# Tuning a minibinder against a Carnobacteriaceae DNA polymerase

The target was a DNA-directed DNA polymerase from Carnobacteriaceae, possibly just one domain of it, and the starting design was a 77-residue helical minibinder. All structures and binding effects described here came from computation rather than experiment.

Target sequence: MTPEAFELFIQLTDAKLSTAMSELPKLLLFSSDTKQITKSAVNDLVAKSLEQNIFALVEYVLKRQTANALSLYQDLLLQKEDPIKINAILMTQFRLLLQVKFLEKKGYQQGDSAGMLKVHPYRVKLAIQQARKFSEKVLISAFEGLVDAEYRLKTGQGDKEMQFELFVLQFAAVK

Starting design: SYSEEELKELAKLLAINQENGLMSFSDIVEYLVNRFDGRDGDGDTVEEVLSYMLIFAPENLKKKFKELFEEYKKERQ

Modelled complex:
């Protein structure tokens, strides 16, 4: 397996051994002729975890790529993912982005931050890379909007599937 | 079924996103069809939201929006 393929494989399996063991046989069978698992093979054959989809969804929201955000969210709903669970994982990801941004401002290195947060080092690596693309102000604004959506979800205000969609559209509408 | 207020809020926000260039009309129709018709077979909700969007559309875009809405209805036939 090339280093690039290994990195993508860990990303798409969310660094979980059980997921990695279930996905690995497909890669081995596909790559039997070349005897080399490539990044292309991993990308084509390994299903995205919910956490990888959430990482992408956070990116779409923060970049105001509204159509892509809504489309990905609809795909998750078609896979029978629970809107309350999706919102909770999104809030966890936004919280992680704010935490790594704070620790970076304090001068901590990636490895120290992973230990302090008790988060897998690869997740912290990805979170640092994602957080660097956006200002602290933008991240706080998005997190506040998502908290409001969670409140509506948990208090039964409106359609459960729609609260995130309204958040996405509202966040993008503010210049 | 969805409340009238909720569908109007969705339509208002979609119209703002369209006006700001973040979603094309085609993006909006695809979203609504997949969200409501594709899951629930509820083309009536799609048309209801699009009708509310027409109310919120800027005057300079209402004619183009009506044309695209009629085109959507023909493709559904």
């Amino acid at each position: 397996m090339t280093p690039e393929a290994f990195e993508l494989f860990i990303q798409l399996t969310d660094a979980k051994l059980s997921t990695a063991m279930s996905e690995l046989p497909k890669l081995l069978l596909f790559s039997s002729d070349t005897k080399q698992i490539t990044k292309s093979a991993v990308n084509d054959l390994v299903a995205k975890s919910l956490e990888q989809n959430i990482f992408a969804l956070v990116e779409y929201v923060l970049k105001r790529q509204t159509a892509n955000a809504l489309s990905l969210y609809q795909d998750l709903l078609l896979q029978k993912e629970d809107p309350i669970k999706i919102n909770a994982i999104l809030m966890t990801q936004f919280r992680l982005l704010l935490q790594v941004k704070f620790l970076e401002k304090k001068g901590y290195q990636q490895g120290d931050s992973a230990g302090m947060l008790k988060v897998h080092p690869y997740r912290v690596k990805l979170a640092i890379q994602q957080a660097r693309k956006f200002s602290e102000k933008v991240l706080i604004s998005a997190f506040e909007g998502l908290v409001d959506a969670e409140y509506r979800l948990k208090t039964g205000q409106g359609d459960k599937e729609m609260q995130f969609e309204l958040f996405v559209l509202q966040f993008a509408a503010v210049k | 079924s969805y409340s009238e207020e909720e569908l109007k809020e969705l339509a208002k926000l979609l119209a703002i996103n369209q006006e700001n260039g973040l979603m094309s009309f085609s993006d909006i129709v695809e979203y609504l069809v997949n969200r409501f018709d594709g899951r629930d077979g509820d083309g009536d909700t799609v048309e209801e939201v699009l009708s509310y969007m027409l109310i919120f559309a800027p005057e300079n875009l209402k004619k183009k929006f009506k044309e695209l809405f009629e085109e959507y209805k023909k493709e559904r036939q």

The binder's first helix laid L10, L13, L14 and I16 along target L166, L169, Q170 and A173, with hydrogen bonds from binder E6 and N17. The following loop rested L22 and M23 on target R64, T66, A67, L70 and A172. The second helix presented Y31, R35, F36 and R39 to a patch including the target's acidic D159, E161 and E165.

Each mutant was compared with the working design, the best one up to that point.

## E to V at position 9, L to W at position 22

Predicted affinity was essentially unchanged, and the starting design was retained. Binder V9, like the glutamate, only grazed target L166. In the loop, W22 kept leucine's packing on target R64 and A172 and added a hydrogen bond to the A172 backbone, without net benefit.

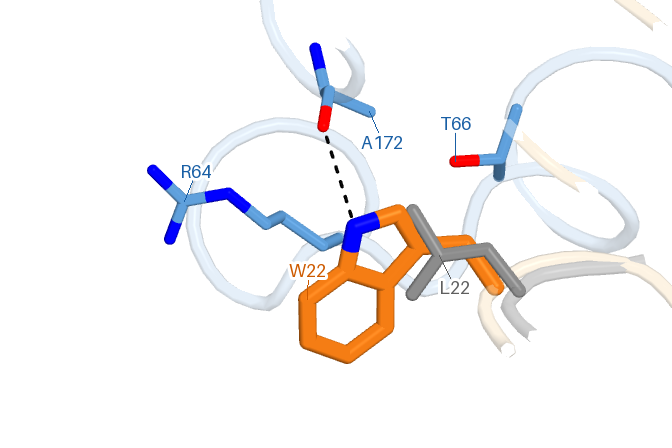
L to W at binder position 22 beside target R64, T66 and A172, with the old side chain gray, the new one orange and target residues blue. Dashes in these pictures mark polar contacts in a single prediction; the text follows the consensus of the predictions, so the two can differ.

## Y to H at position 2, E to M at position 9, Y to T at position 31

The predicted effect was negative. Binder H2 and M9 largely reproduced the old contacts, but T31 lost tyrosine's side-chain packing on target Q74 and E165 and its hydrogen bond to E165. Threonine's short reach was the likeliest cause, although it was not tested alone.

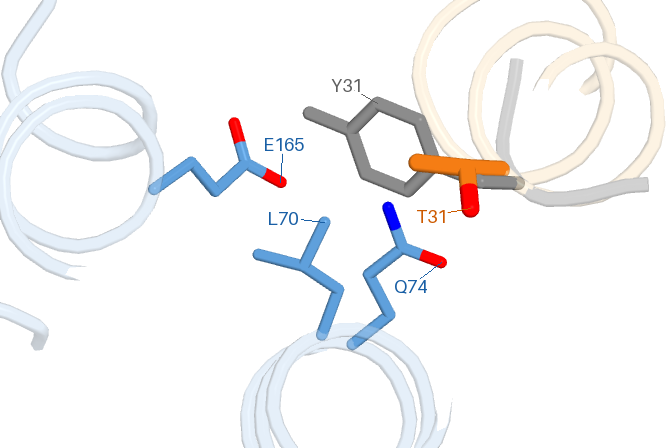
Y to T at binder position 31, with target L70, Q74 and E165.

## N to G at position 17, M to I at position 23

Predicted affinity decreased sharply. Binder N17 had hydrogen-bonded to target T66 and the L169 backbone, whereas glycine, which also tends to destabilize helices, made no lasting contact. Binder M23 had spanned target T66, A67 and L70, but the shorter, branched isoleucine reached only A67.

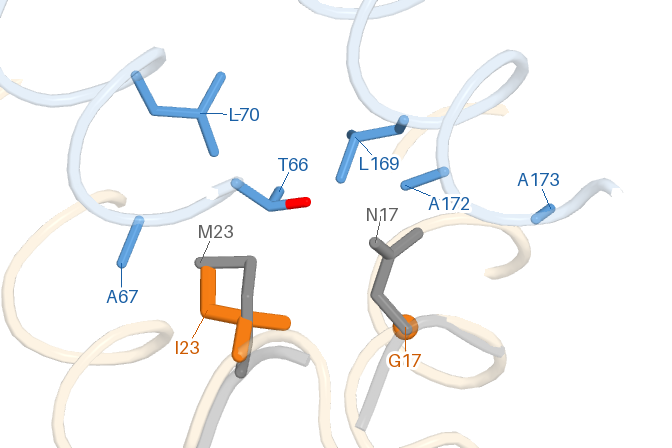
Binder substitutions N to G at 17 and M to I at 23, with target T66, A67, L70 and L169.

## L to I at position 22, D to E at position 27, K to E at position 63

Predicted affinity increased, and this mutant became the working design. The contacts did not explain why. Binder I22 touched target R64 and A172 more lightly than leucine had, E27 packed on target A67 as aspartate had, and binder position 63 stayed off the interface. Binder N17 even lost its hydrogen bond to target T66.

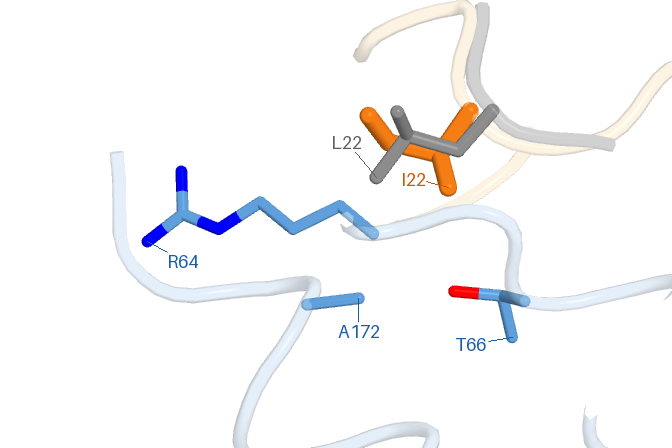
L to I at binder position 22, with target R64, T66 and A172.

## E to Q at position 6, Y to R at position 31, R to I at position 35

Predicted affinity was much lower. Binder R35 had formed salt bridges with target D159, E161 and E165, while uncharged isoleucine merely packed on E165. Binder R31 did not make up for this, lying on target L70 and S71 and losing tyrosine's bond to E165. Binder Q6 also lost glutamate's hydrogen bonds, so several polar anchors disappeared together.

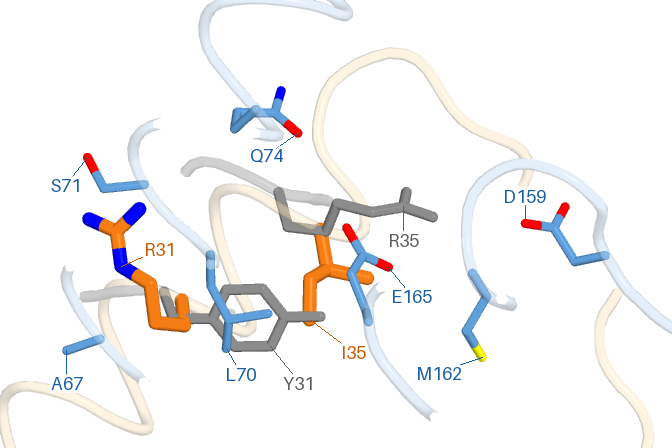
Binder substitutions Y to R at 31 and R to I at 35, with target L70, Q74, D159 and E165.

## N to I at position 20, E to I at position 27, F to I at position 36

The predicted effect was strongly negative. Binder I20 remained peripheral, while I27 and I36 only brushed target A67 and M162, where their predecessors had packed. Three isoleucines thus added no firm hydrophobic contact, perhaps because their branched shape fitted poorly.

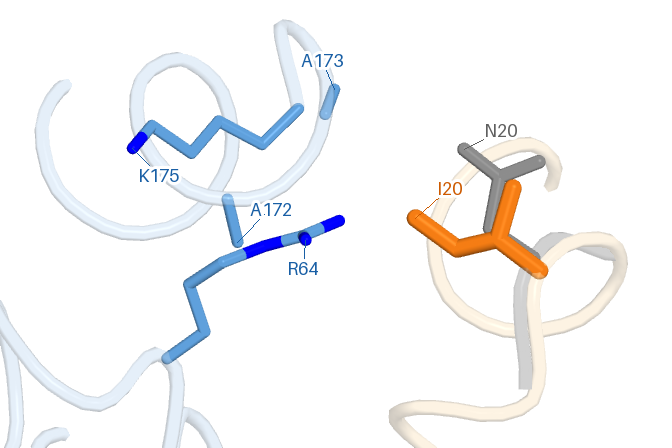
N to I at binder position 20, with target R64, A172, A173 and K175.

## N to A at position 20, R to K at position 39

This pair lowered predicted affinity. Binder A20 gave up faint contacts with target A173 and K175. Binder K39 kept the positive charge but lost the salt bridge to target E161 and scarcely met L78, suggesting that arginine's reach and broad guanidinium group mattered.

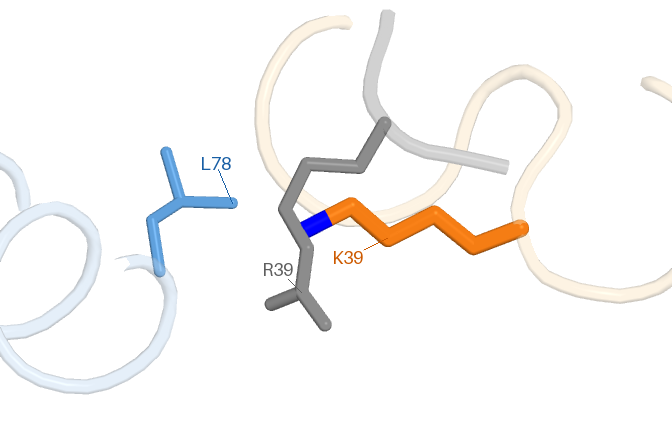
R to K at binder position 39 near target L78, with the old binder laid onto the new pose.

## L to Y at position 13, M to D at position 23, R to I at position 39

A large decrease in predicted affinity followed. Binder Y13 left target L166 and extended to A173. Binder D23 exchanged methionine's broad packing for a hydrogen bond to target T66, placing a charge beside a largely nonpolar patch. Binder I39 lost both target L78 and the E161 salt bridge. Any of these could have contributed.

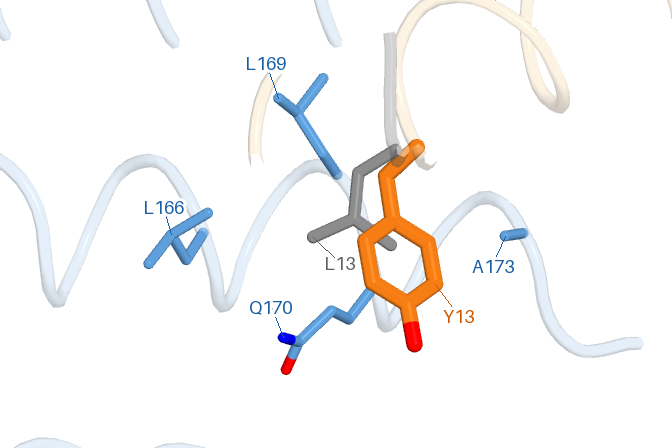
L to Y at binder position 13, with target L166, L169, Q170 and A173.

## E to T at position 6, L to F at position 7

Predicted affinity was lower. Binder F7 packed on target M162, which leucine had only skimmed. However, T6 kept just M162, losing target G158 and the hydrogen bonds to Q163 and the D159 backbone. The aromatic contact apparently could not compensate.

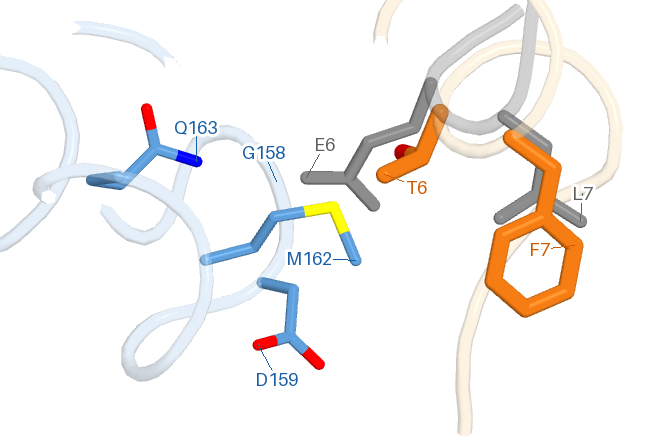
Binder substitutions E to T at 6 and L to F at 7, with target G158, D159, M162 and Q163.

## E to V at position 6, I to A at position 16, F to V at position 36

Here the predicted effect was negative. Binder V6 packed on target M162 but could not form glutamate's hydrogen bonds. Binder A16 hardly reached target A173, and V36 lost M162 altogether. Shrinking three side chains probably left the interface underfilled.

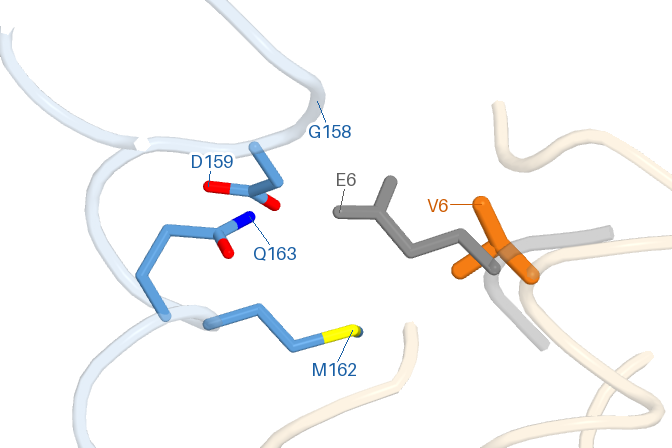
E to V at binder position 6, with target G158, D159, M162 and Q163.

## L to I at position 14, N to F at position 17, N to E at position 20

Predicted affinity decreased greatly, and the complex could not be modelled reliably, so the new contacts were unknown. Binder L14 and N17 had both engaged target L169. Phenylalanine could not supply asparagine's hydrogen bond and may have crowded that spot.

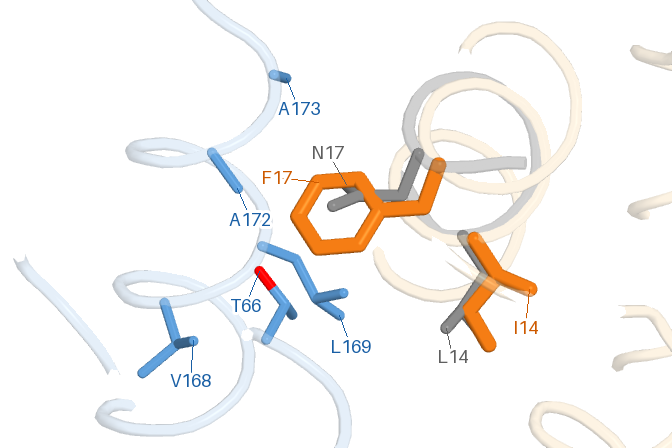
Binder substitutions L to I at 14 and N to F at 17, laid onto the earlier pose near target T66, L169 and A172.

## N to D at position 17, N to G at position 20, N to D at position 34

This mutant had far lower predicted affinity. Binder D17 packed on target L169, but its carboxylate could not donate asparagine's hydrogen bond to that backbone. Binder G20 and D34 lost light contacts with target A173, K175 and Q74, and glycine may also have loosened the first helix.

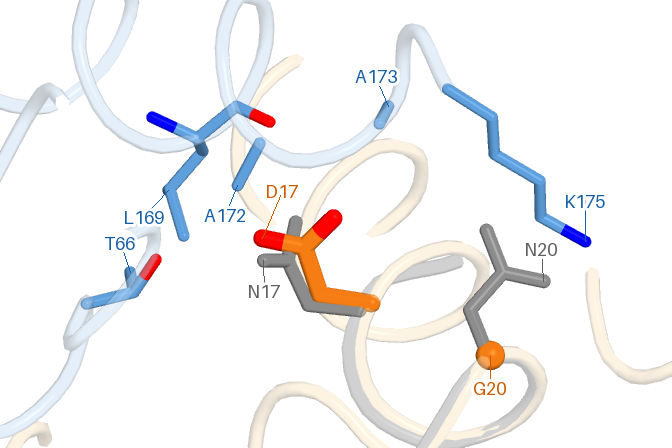
Binder substitutions N to D at 17 and N to G at 20, with target T66, L169, A173 and K175.

## N to H at position 17, R to M at position 35

The predicted effect was large and negative. Binder H17 packed more widely and hydrogen-bonded to target T66, but lost the bond to the L169 backbone. Binder M35 packed on target M162 and E165 without any salt bridge. Extra packing seemed a poor trade for those polar interactions.

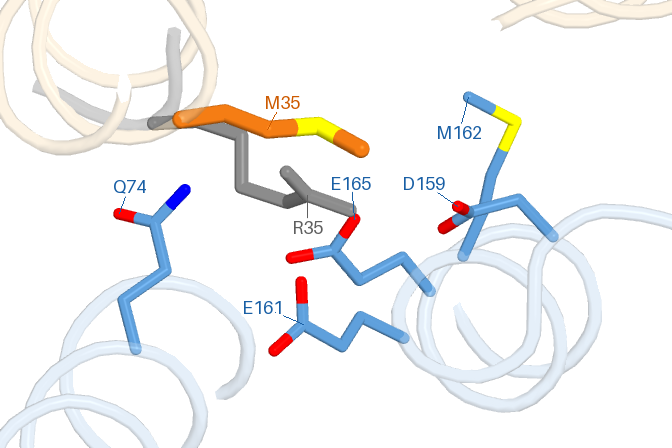
R to M at binder position 35, with target Q74, D159, E161, M162 and E165.

## Q to L at position 18, F to I at position 65

Predicted affinity was higher, and both substitutions joined the working design. Neither binder position, in the first and fourth helices respectively, made steady target contact before or after. An effect on the binder's own fold was possible, but the interface offered no explanation.

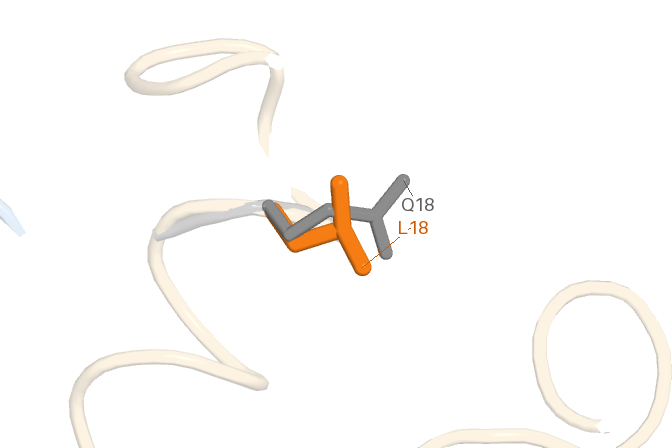
Q to L at binder position 18, with no target residue close enough to draw.

## L to F at position 14, N to D at position 17, E to S at position 27

Predicted affinity decreased. Binder F14 kept target L169 and added L70, but D17 again lacked the L169 backbone bond, and the smaller S27 only grazed target A67. Binder F36 also slipped off target M162. These losses plausibly outweighed the new contact.

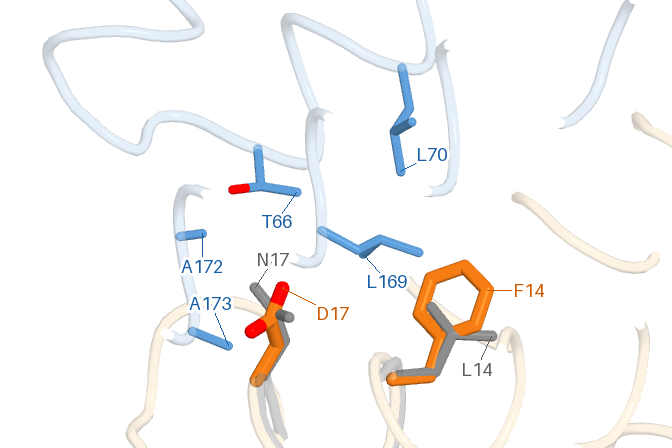
Binder substitutions L to F at 14 and N to D at 17, with target T66, L70 and L169.

## Y to Q at position 2, E to Q at position 9, L to F at position 13

The three together had a negative predicted effect. Binder Q2 preserved tyrosine's contacts with target D159 and M162, while Q9 loosened its packing on target L166. Binder F13, like tyrosine earlier, lost L166, hinting that leucine fitted this surface better than a ring.

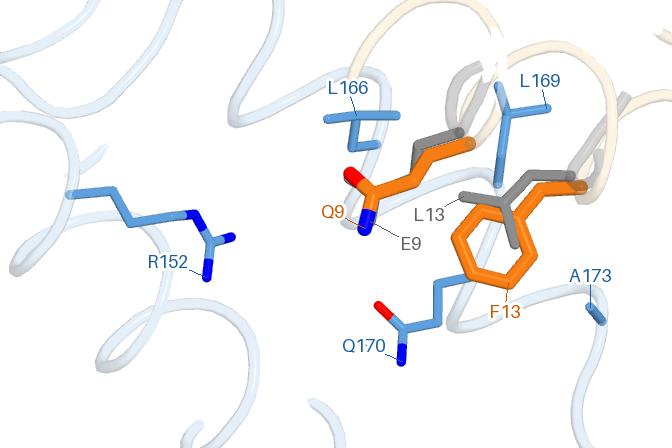
Binder substitutions E to Q at 9 and L to F at 13, with target L166, L169 and Q170.

## The final design

The best design carried L to I at position 22, D to E at 27, K to E at 63, Q to L at 18 and F to I at 65. Its predicted affinity was much higher than the starting design's, and its interface was modelled with confidence.

Final design: SYSEEELKELAKLLAINLENGIMSFSEIVEYLVNRFDGRDGDGDTVEEVLSYMLIFAPENLKEKIKELFEEYKKERQ

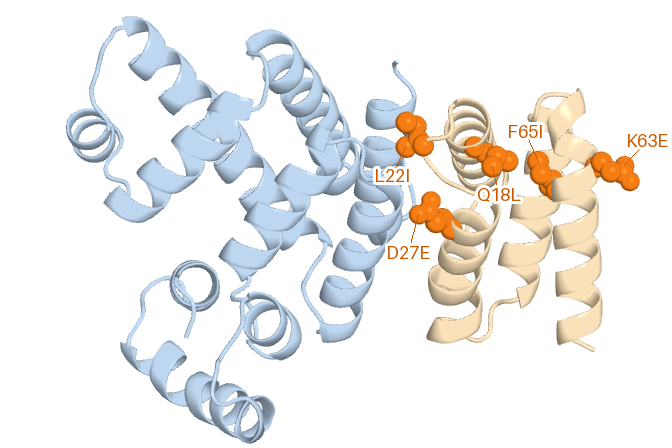
The final complex, with the target pale blue, the binder pale orange and side chains differing from the start as orange spheres.

## What this target wants from a binder

Because substitutions came in groups, these preferences are inferences. The predictions favored aliphatic side chains at binder positions 10, 13, 14 and 16 against target L166, L169 and A173, with methionine at 23 over target T66, A67 and L70 and phenylalanine at 36 on target M162. They favored arginines at binder positions 35 and 39 facing the target's D159, E161 and E165. They also favored hydrogen bonds from binder E6 to the target's D159 backbone, N17 to its L169 backbone, and Y31 to its E165.

The predictions argued against shortening these side chains, removing the arginines, placing a ring at binder position 13 or replacing binder N17, even for extra packing. The gains in predicted affinity came with that core intact, from substitutions at the interface's edge or away from it.